# A helical minibinder against pyridoxamine 5'-phosphate oxidase

The target, pyridoxamine 5'-phosphate oxidase from Gammaproteobacteria: MPKRMSISERESFLSEVQVGIVGIDEKKRSPRIVPLWYSFDPNIGITIIVKESSKKLKLLKLAMRFSICVQKATLPYKHVSVQGPIVDIRPCDDLIDLSKMVYRYMGDVAGTEYLNERSPEKSVVLVMKPEKWITADYT

The starting binder, 90 residues long: GASADDAALSAEEIRIAIKLVKALDRANMSPAQRKRWRRFLRRLLKRLVKRMKEEGPSDEARELLRLIKGFIESDLTPEERAAIRKYLKS

Computed backbone of the complex, before any changes:
């Protein structure tokens, strides 16, 4: 039987650099499931960045909530799933929001190449306030 | 809406910008990519000078100023060059 994580354990796990699997409600269809970069701060919540023109953004604005699941894909397995309301939607700042996220996931060299090659398409930041947690630690 | 692009840089923005410019200095990039970053860094320079004028220089602000100067090099305007000289003086 897996163990439930304490508050500090689940927050520590979310703070590791891992791809989040985001679930977005899609009325009259199964939820859209999409891998995204995210960041977590216990005083702010869970932050994601999506392109302004994306279907993801349209669905997120309609739902005003999302779920995210983060997992350790090697033994022993762990996962954290958390859902809640979107509490902030704002234009993505290339310096504060985008560069910070890119460097978090890709590091300096690959991150800079990503920033150099990306389209100038505008992005949007969304912040979710964690409301309900489901955790498992199979250690 | 109103101009985050015109606001003085915060201390957090300075720290992030230092990391970014150091990474840009290590990167291979085309002339077009470099020109695009120079335009971004000129806007950042205006915001940095505004912060230094409003709150005084700091070690981190001076470090960012040196990094921007090095990245833009000879493309600096006389006005930009004068501002950089003013705030890099000890």
């Amino acid at each position: 039987m897996p163990k439930r994580m304490s508050i500090s354990e689940r927050e520590s796990f979310l703070s590791e650099v891992q791809v989040g699997i985001v679930g977005i409600d899609e009325k009259k269809r199964s939820p859209r499931i999409v891998p995204l970069w995210y960041s977590f701060d216990p005083n702010i919540g869970i932050t994601i960045i999506v392109k302004e023109s994306s279907k993801k953004l349209k669905l997120l604005k309609l739902a005003m909530r999302f779920s995210i699941c983060v997992q350790k894909a090697t033994l022993p397995y762990k996962h954290v799933s958390v859902q809640g309301p979107i509490v902030d939607i704002r234009p993505c700042d290339d310096l504060i929001d985008l560069s910070k996220m890119v460097y978090r996931y890709m590091g300096d060299v690959a991150g800079t190449e990503y920033l150099n090659e990306r389209s100038p398409e505008k992005s949007v930041v969304l912040v979710m306030k964690p409301e309900k947690w489901i955790t498992a630690d199979y250690t | 809406g109103a101009s985050a692009d015109d606001a003085a840089l915060s201390a957090e923005e300075i720290r992030i910008a230092i990391k970014l410019v150091k990474a840009l200095d290590r990167a291979n990039m085309s002339p077009a990519q470099r020109k695009r970053w120079r335009r971004f860094l000129r806007r950042l320079l205006k915001r940095l000078v505004k912060r230094m004028k409003e709150e005084g220089p700091s070690d981190e602000a001076r470090e960012l100023l040196r990094l921007i100067k090095g990245f833009i090099e000879s493309d600096l305007t006389p006005e930009e060059r004068a501002a950089i000289r003013k705030y890099l003086k000890s």

The site is a mostly helical stretch of the target, and the binder meets it with its second and third helices. From helix 2, E12 forms a salt bridge with target K100, while E13, I16 and A17 gather around target L95 and I96. Further along, binder L20 and A23 rest against target Y103, and binder R26 pairs with target D108. From helix 3, Q33, R36 and W37 make hydrogen bonds to target N116, and F40 reaches target L95.

Every structure and every effect on binding that we discuss is computed, not measured. Each trial makes one change to the running best, which at first is the starting binder.

## Helix 2 and the charges it faces

We begin with L24D, which is predicted to be deleterious. Binder L24 only grazes target T112 and N116, yet with aspartate there the model cannot place the binder with confidence. A carboxylate is costly to shield from water, and it probably sits poorly where a leucine has been.

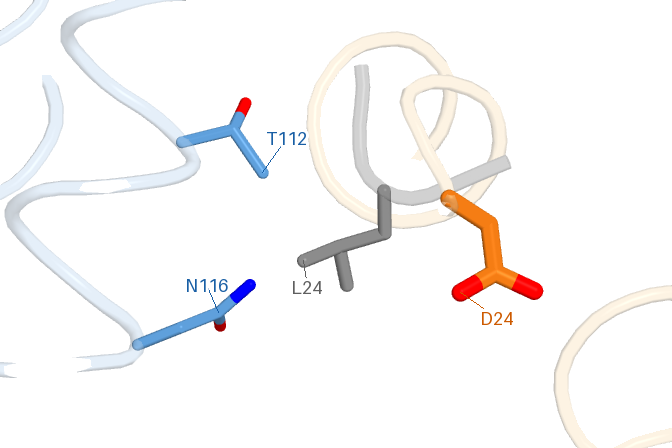
L24D beside target T112 and N116, with the old side chain in gray, the new one in orange and target residues in blue. Here and below, any dashes link polar atoms that lie close in one sampled model; only those that persist from model to model count as bonds in the text.

With E12D, predicted affinity falls. The binder's glutamate forms the salt bridge to target K100, and the aspartate variant has no reliable docking. The charge is the same but the side chain is one methylene shorter, so reach may be what matters.

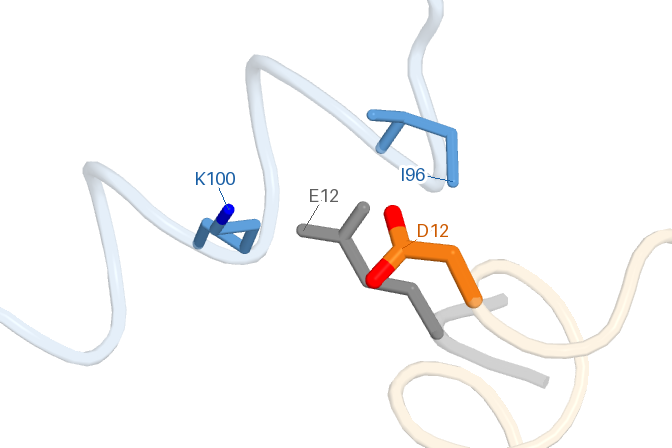
E12D, shown with target I96 and K100.

R26K is predicted to be neutral, and we keep the arginine. The lysine gives up the salt bridge to target D108 and finds no lasting partner, while binder A23 picks up a contact with target T112. This particular bridge seems to be dispensable.

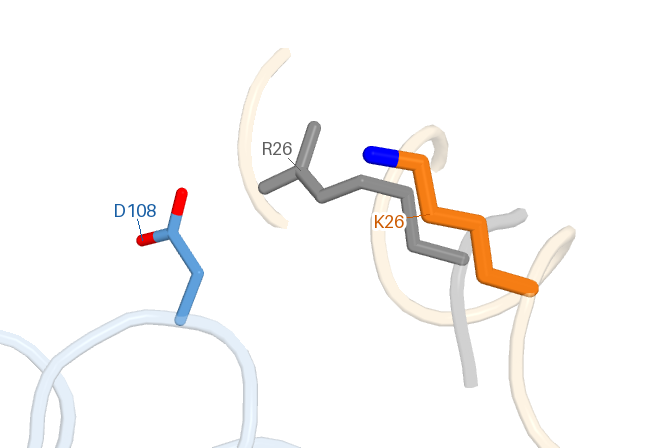
R26K and target D108.

At the same position, R26Y lowers predicted affinity. An aromatic ring replaces the arginine that pairs with target D108, and the binding mode becomes uncertain. Since lysine loses that pairing without penalty, the likelier trouble is the rigid ring or the missing positive charge.

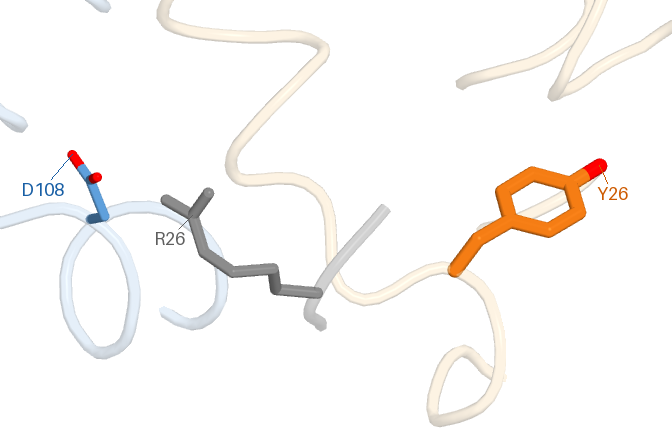
R26Y near target D108, with the variant laid onto the earlier design's pose.

A23T is predicted to be deleterious. Binder A23 lies against target Y103 and D108, and with threonine no dependable complex emerges. Threonine branches right next to the backbone, which can be awkward in a helix.

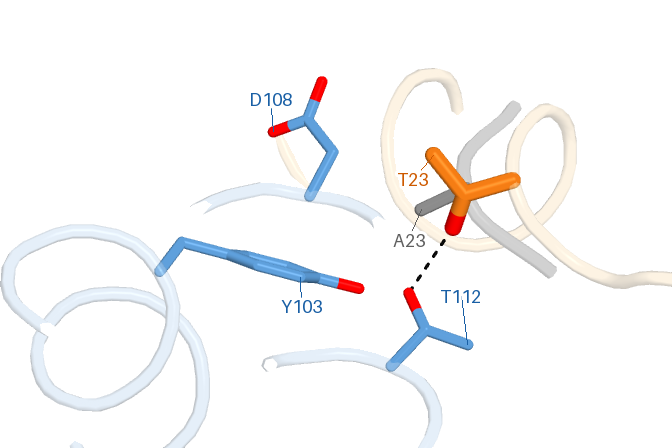
A23T among target Y103, D108 and T112.

Predicted affinity also falls with A23S. Serine is unbranched and hardly larger than the alanine facing target Y103 and D108, yet the binder's placement is again unresolved, so branching cannot be the whole story. Both residues put a hydroxyl close to the backbone, and perhaps that is what this spot dislikes.

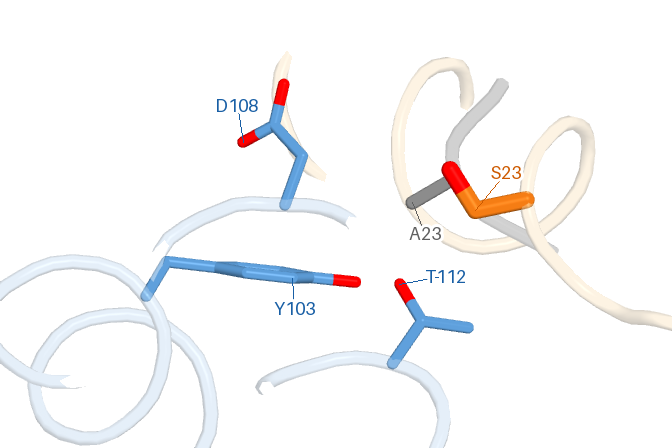
A23S among target Y103, D108 and T112.

## The end of helix 2 and the turn into helix 3

A27K, in the binder loop after helix 2, is predicted to be deleterious. The alanine just brushes target T112 and N116, and the lysine variant settles into no clear position. Neither of those neighbours offers a negative charge, which may leave the lysine poorly compensated.

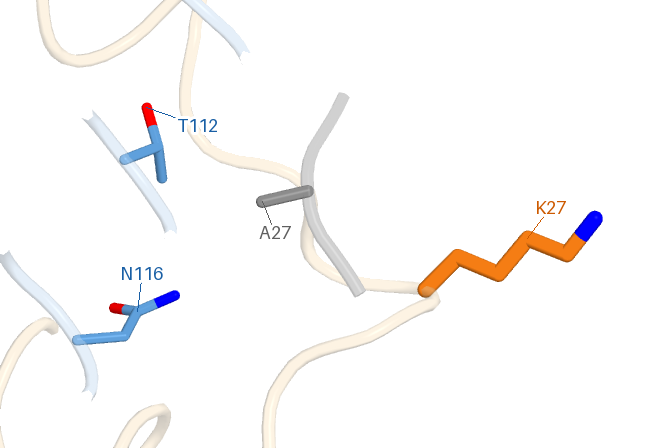
A27K near target T112 and N116, with the variant superposed on the earlier design's pose.

In helix 3, Q33T brings predicted affinity down. Binder Q33 lies against target N116 and makes a hydrogen bond to its backbone, whereas the threonine variant cannot be docked convincingly. Threonine is also polar, but it is probably too short to do the same job.

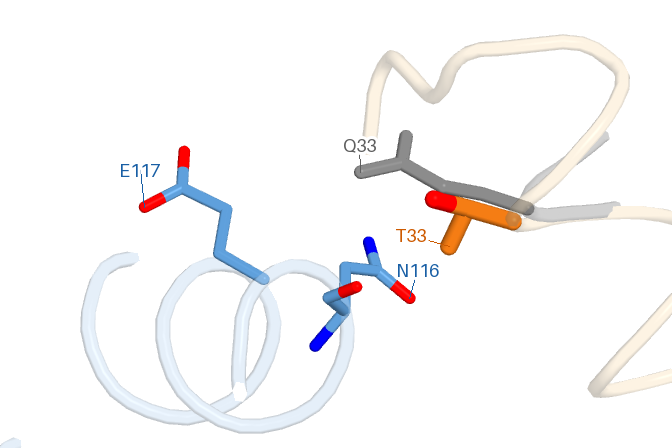
Q33T with target N116 and E117, the variant overlaid on the earlier design's pose.

Back in helix 2, R26H is predicted to be deleterious. Histidine, a mostly uncharged ring, replaces the partner of target D108, and the modelled complex loses its definition. Taking lysine, tyrosine and histidine together, binder position 26 appears to prefer a flexible, positive side chain, with or without a salt bridge.

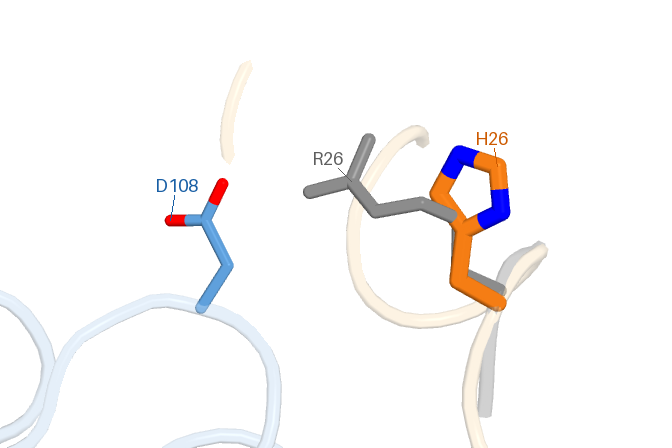
R26H near target D108, with the variant placed on the earlier design's pose.

L24A reduces predicted affinity. The leucine's light contact with target T112 and N116 gives way to an uncertain docking, this time with no charge introduced. So slight a contact hardly explains it, but the aspartate and alanine results both suggest a need for hydrophobic bulk, possibly to support the binder's own fold.

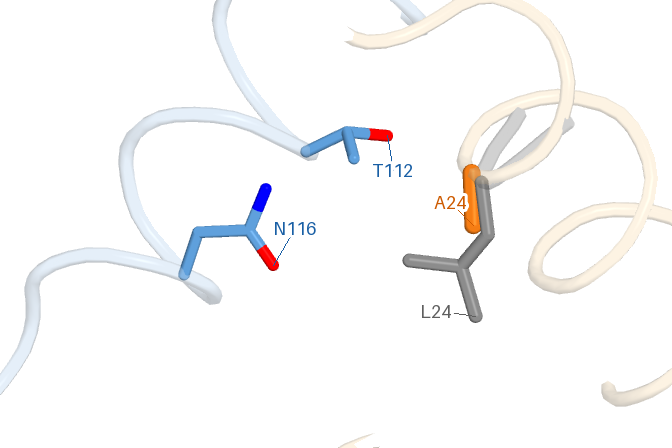
L24A beside target T112 and N116, the variant laid onto the earlier design's pose.

## The face across from target Y103 and L95

K19R is predicted to be beneficial, and it is carried into the running best. Where the binder's lysine only skims target Y103 and D108, arginine lies against both and forms a salt bridge with D108. Its longer side chain and flat guanidinium group plausibly suit an aromatic ring with a carboxylate next door. Binder R26 loses its own bridge to D108, while binder A23 and L24 settle against target T112.

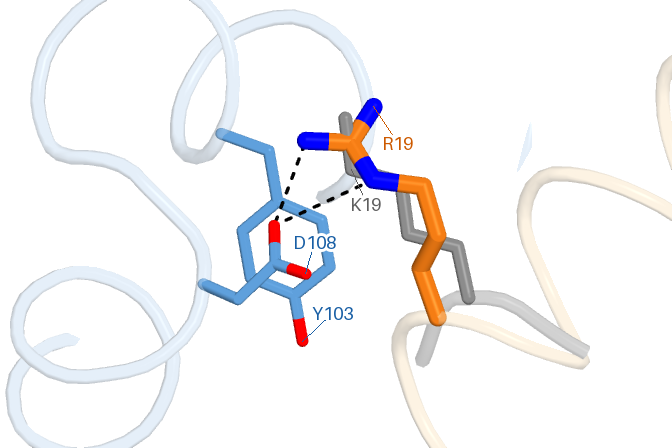
K19R with target Y103 and D108.

On this new background, A17W makes predicted affinity fall sharply. Binder A17 sits against target L95, and with tryptophan there is no credible arrangement of the two proteins. If a methyl group already reaches the target, an indole probably has no room.

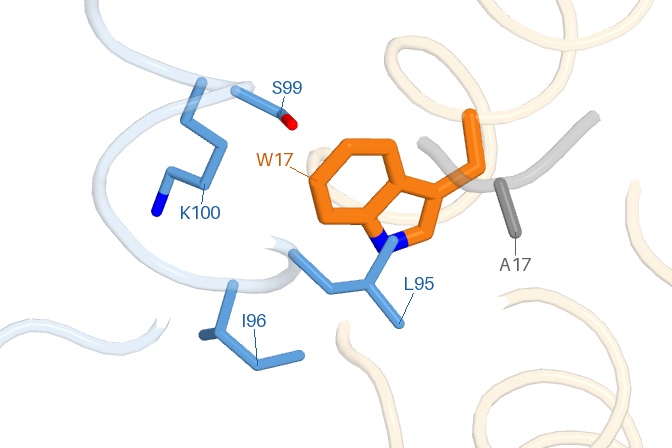
A17W with target L95, I96, S99 and K100.

L20K is predicted to be strongly deleterious. The binder's leucine contacts the ring of target Y103, and the lysine variant has no well-defined position on the target. A likely cause is the burial of a charge in a largely nonpolar part of the interface.

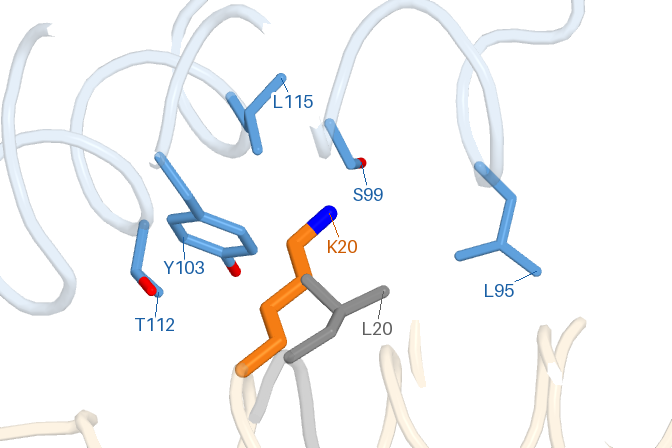
L20K with target L95, S99, Y103, T112 and L115.

## Helix 3 against target L115 and N116

W37F produces a large drop in predicted affinity. Binder W37 both leans on target L115 and makes a hydrogen bond to target N116, and phenylalanine leaves the docking in doubt. It is still aromatic, but it is smaller and lacks the indole NH. Either loss could matter, and this trial cannot separate them.

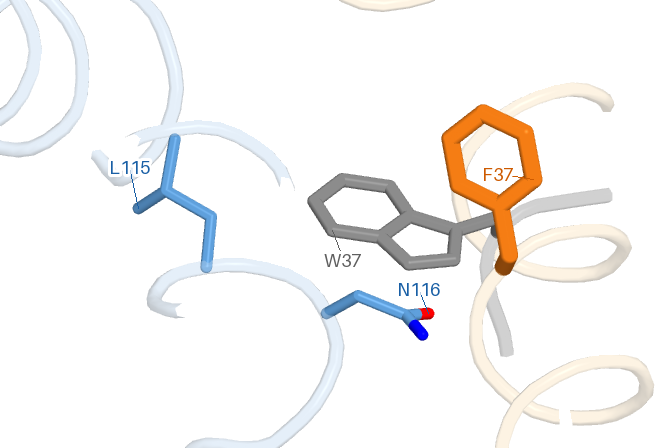
W37F with target L115 and N116.

Next door, R36Q is predicted to be highly deleterious. In the running best, binder R36 donates a hydrogen bond to the backbone of target L115, and with glutamine the model finds no trustworthy complex. Glutamine can donate hydrogen bonds too, so arginine's length or charge is presumably what counts.

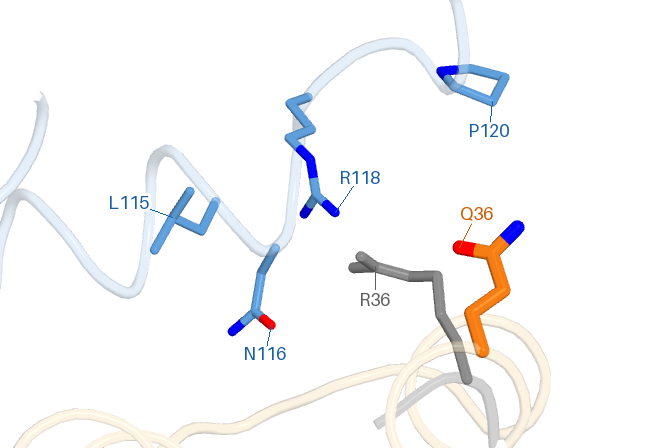
R36Q with target L115, N116, R118 and P120.

## The patch around target D108 and T112

With A23N, predicted affinity rises, and the change joins the running best. By now binder A23 contacts target D108 and T112; asparagine keeps both and adds target V109. Binder M29 and W37 also gain close contacts with target N116. Asparagine may succeed by reaching further and holding its polar group farther from the backbone than serine or threonine does. Those two were tried before R19 was present, however, so the comparison is imperfect.

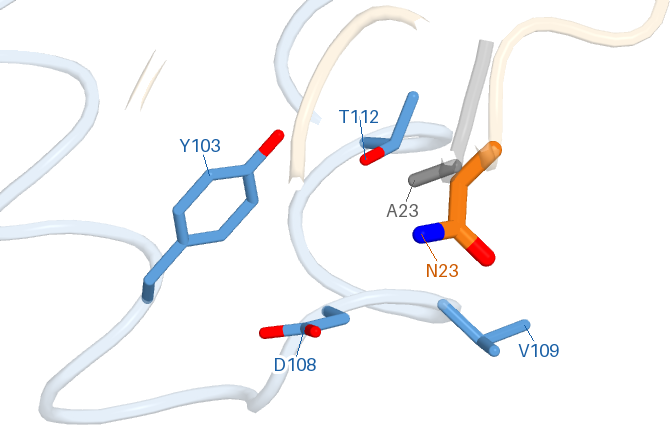
A23N with target Y103, D108, V109 and T112.

R19Q sends predicted affinity steeply down. Binder R19 contacts target Y103 and forms the salt bridge to D108, and the glutamine variant has no secure binding mode. Glutamine is shorter and uncharged, which supports the idea that this position needs both reach and positive charge.

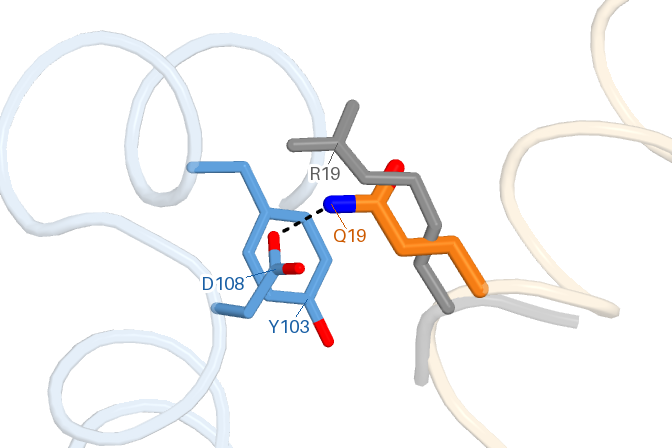
R19Q with target Y103 and D108.

A27L is predicted to be beneficial, and we carry it forward. The binder's alanine has no persistent contact at this stage, whereas leucine nestles against target T112, E113 and N116. It probably covers the nonpolar portions of those side chains without bringing in a charge, as lysine does.

The rest of the interface shifts too, and may share in the gain. Binder Q33 forms a hydrogen bond with target E117, and binder L44 reaches target L95. Meanwhile, binder L20 loses its contact with target Y103, and binder M29 its contact with target N116.

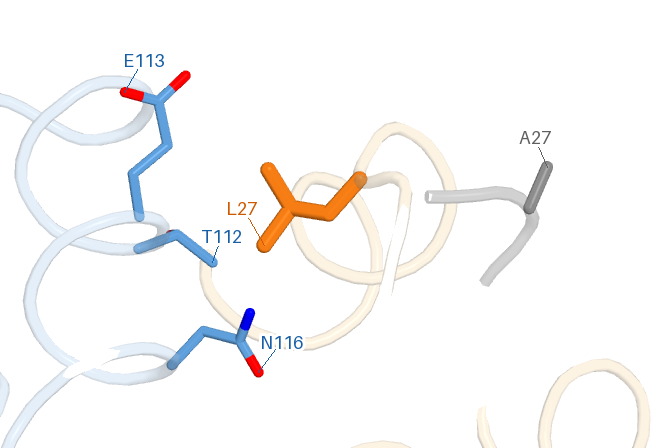
A27L with target T112, E113 and N116, the old binder laid onto the new pose.

## The binder's amino terminus

G1S is predicted to be neutral, so the glycine stays. Binder G1 makes only a glancing contact with target P91, and serine holds no contact at all, although binder Q33 gains one with target N116. The tip of the chain appears to contribute little.

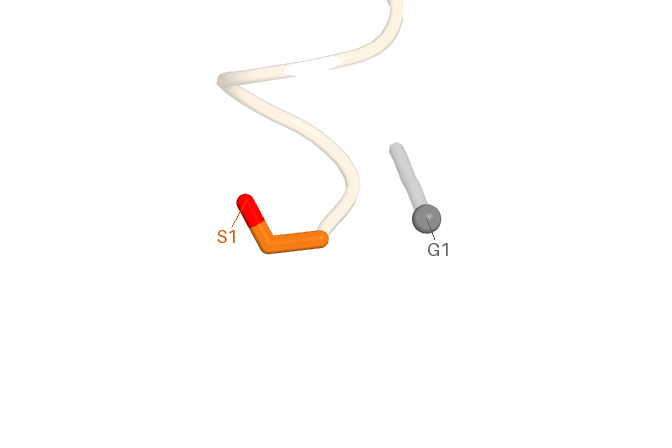
G1S, with no target residue close enough to be drawn.

## What this target wants from a binder

The best design overall carries K19R, A23N and A27L. Its predicted affinity is far above that of the start, and its interface is modelled with confidence.

Its sequence is: GASADDAALSAEEIRIAIRLVKNLDRLNMSPAQRKRWRRFLRRLLKRLVKRMKEEGPSDEARELLRLIKGFIESDLTPEERAAIRKYLKS

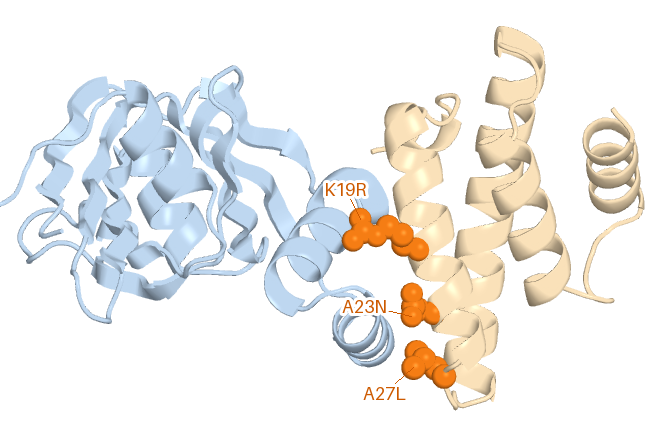
The whole final complex, with the target in pale blue, the binder in pale orange and the side chains that differ from the start as orange spheres.

Around target L95 and I96, the predictions favor a close-fitting nonpolar surface. Binder I16, A17, F40 and L44 supply it, although of these only position 17 was varied, and there alanine is much preferred to tryptophan. Beside this patch, they favor a full-length glutamate at binder position 12 to pair with target K100. Binder E13 lies close to the like charge of target D93, a possible strain that remains untested.

In the middle of the site, they favor arginine at binder position 19, set against target Y103 and D108, and asparagine at 23, against target D108 and T112. Leucine is the preferred residue at binder positions 20, 24 and 27, with the last covering target T112, E113 and N116. Binder position 26 accepts arginine or lysine.

Around target L115, N116 and E117, the predictions favor long hydrogen-bonding side chains on helix 3: glutamine at 33, arginine at 36 and tryptophan at 37.

They weigh against lysine at binder positions 20 and 27, aspartate or alanine at 24, small hydroxyl residues at 23 and rings at 26. Above all, they discourage shortening the side chains that make polar contacts from positions 12, 19, 33, 36 and 37, even when the replacement looks chemically similar.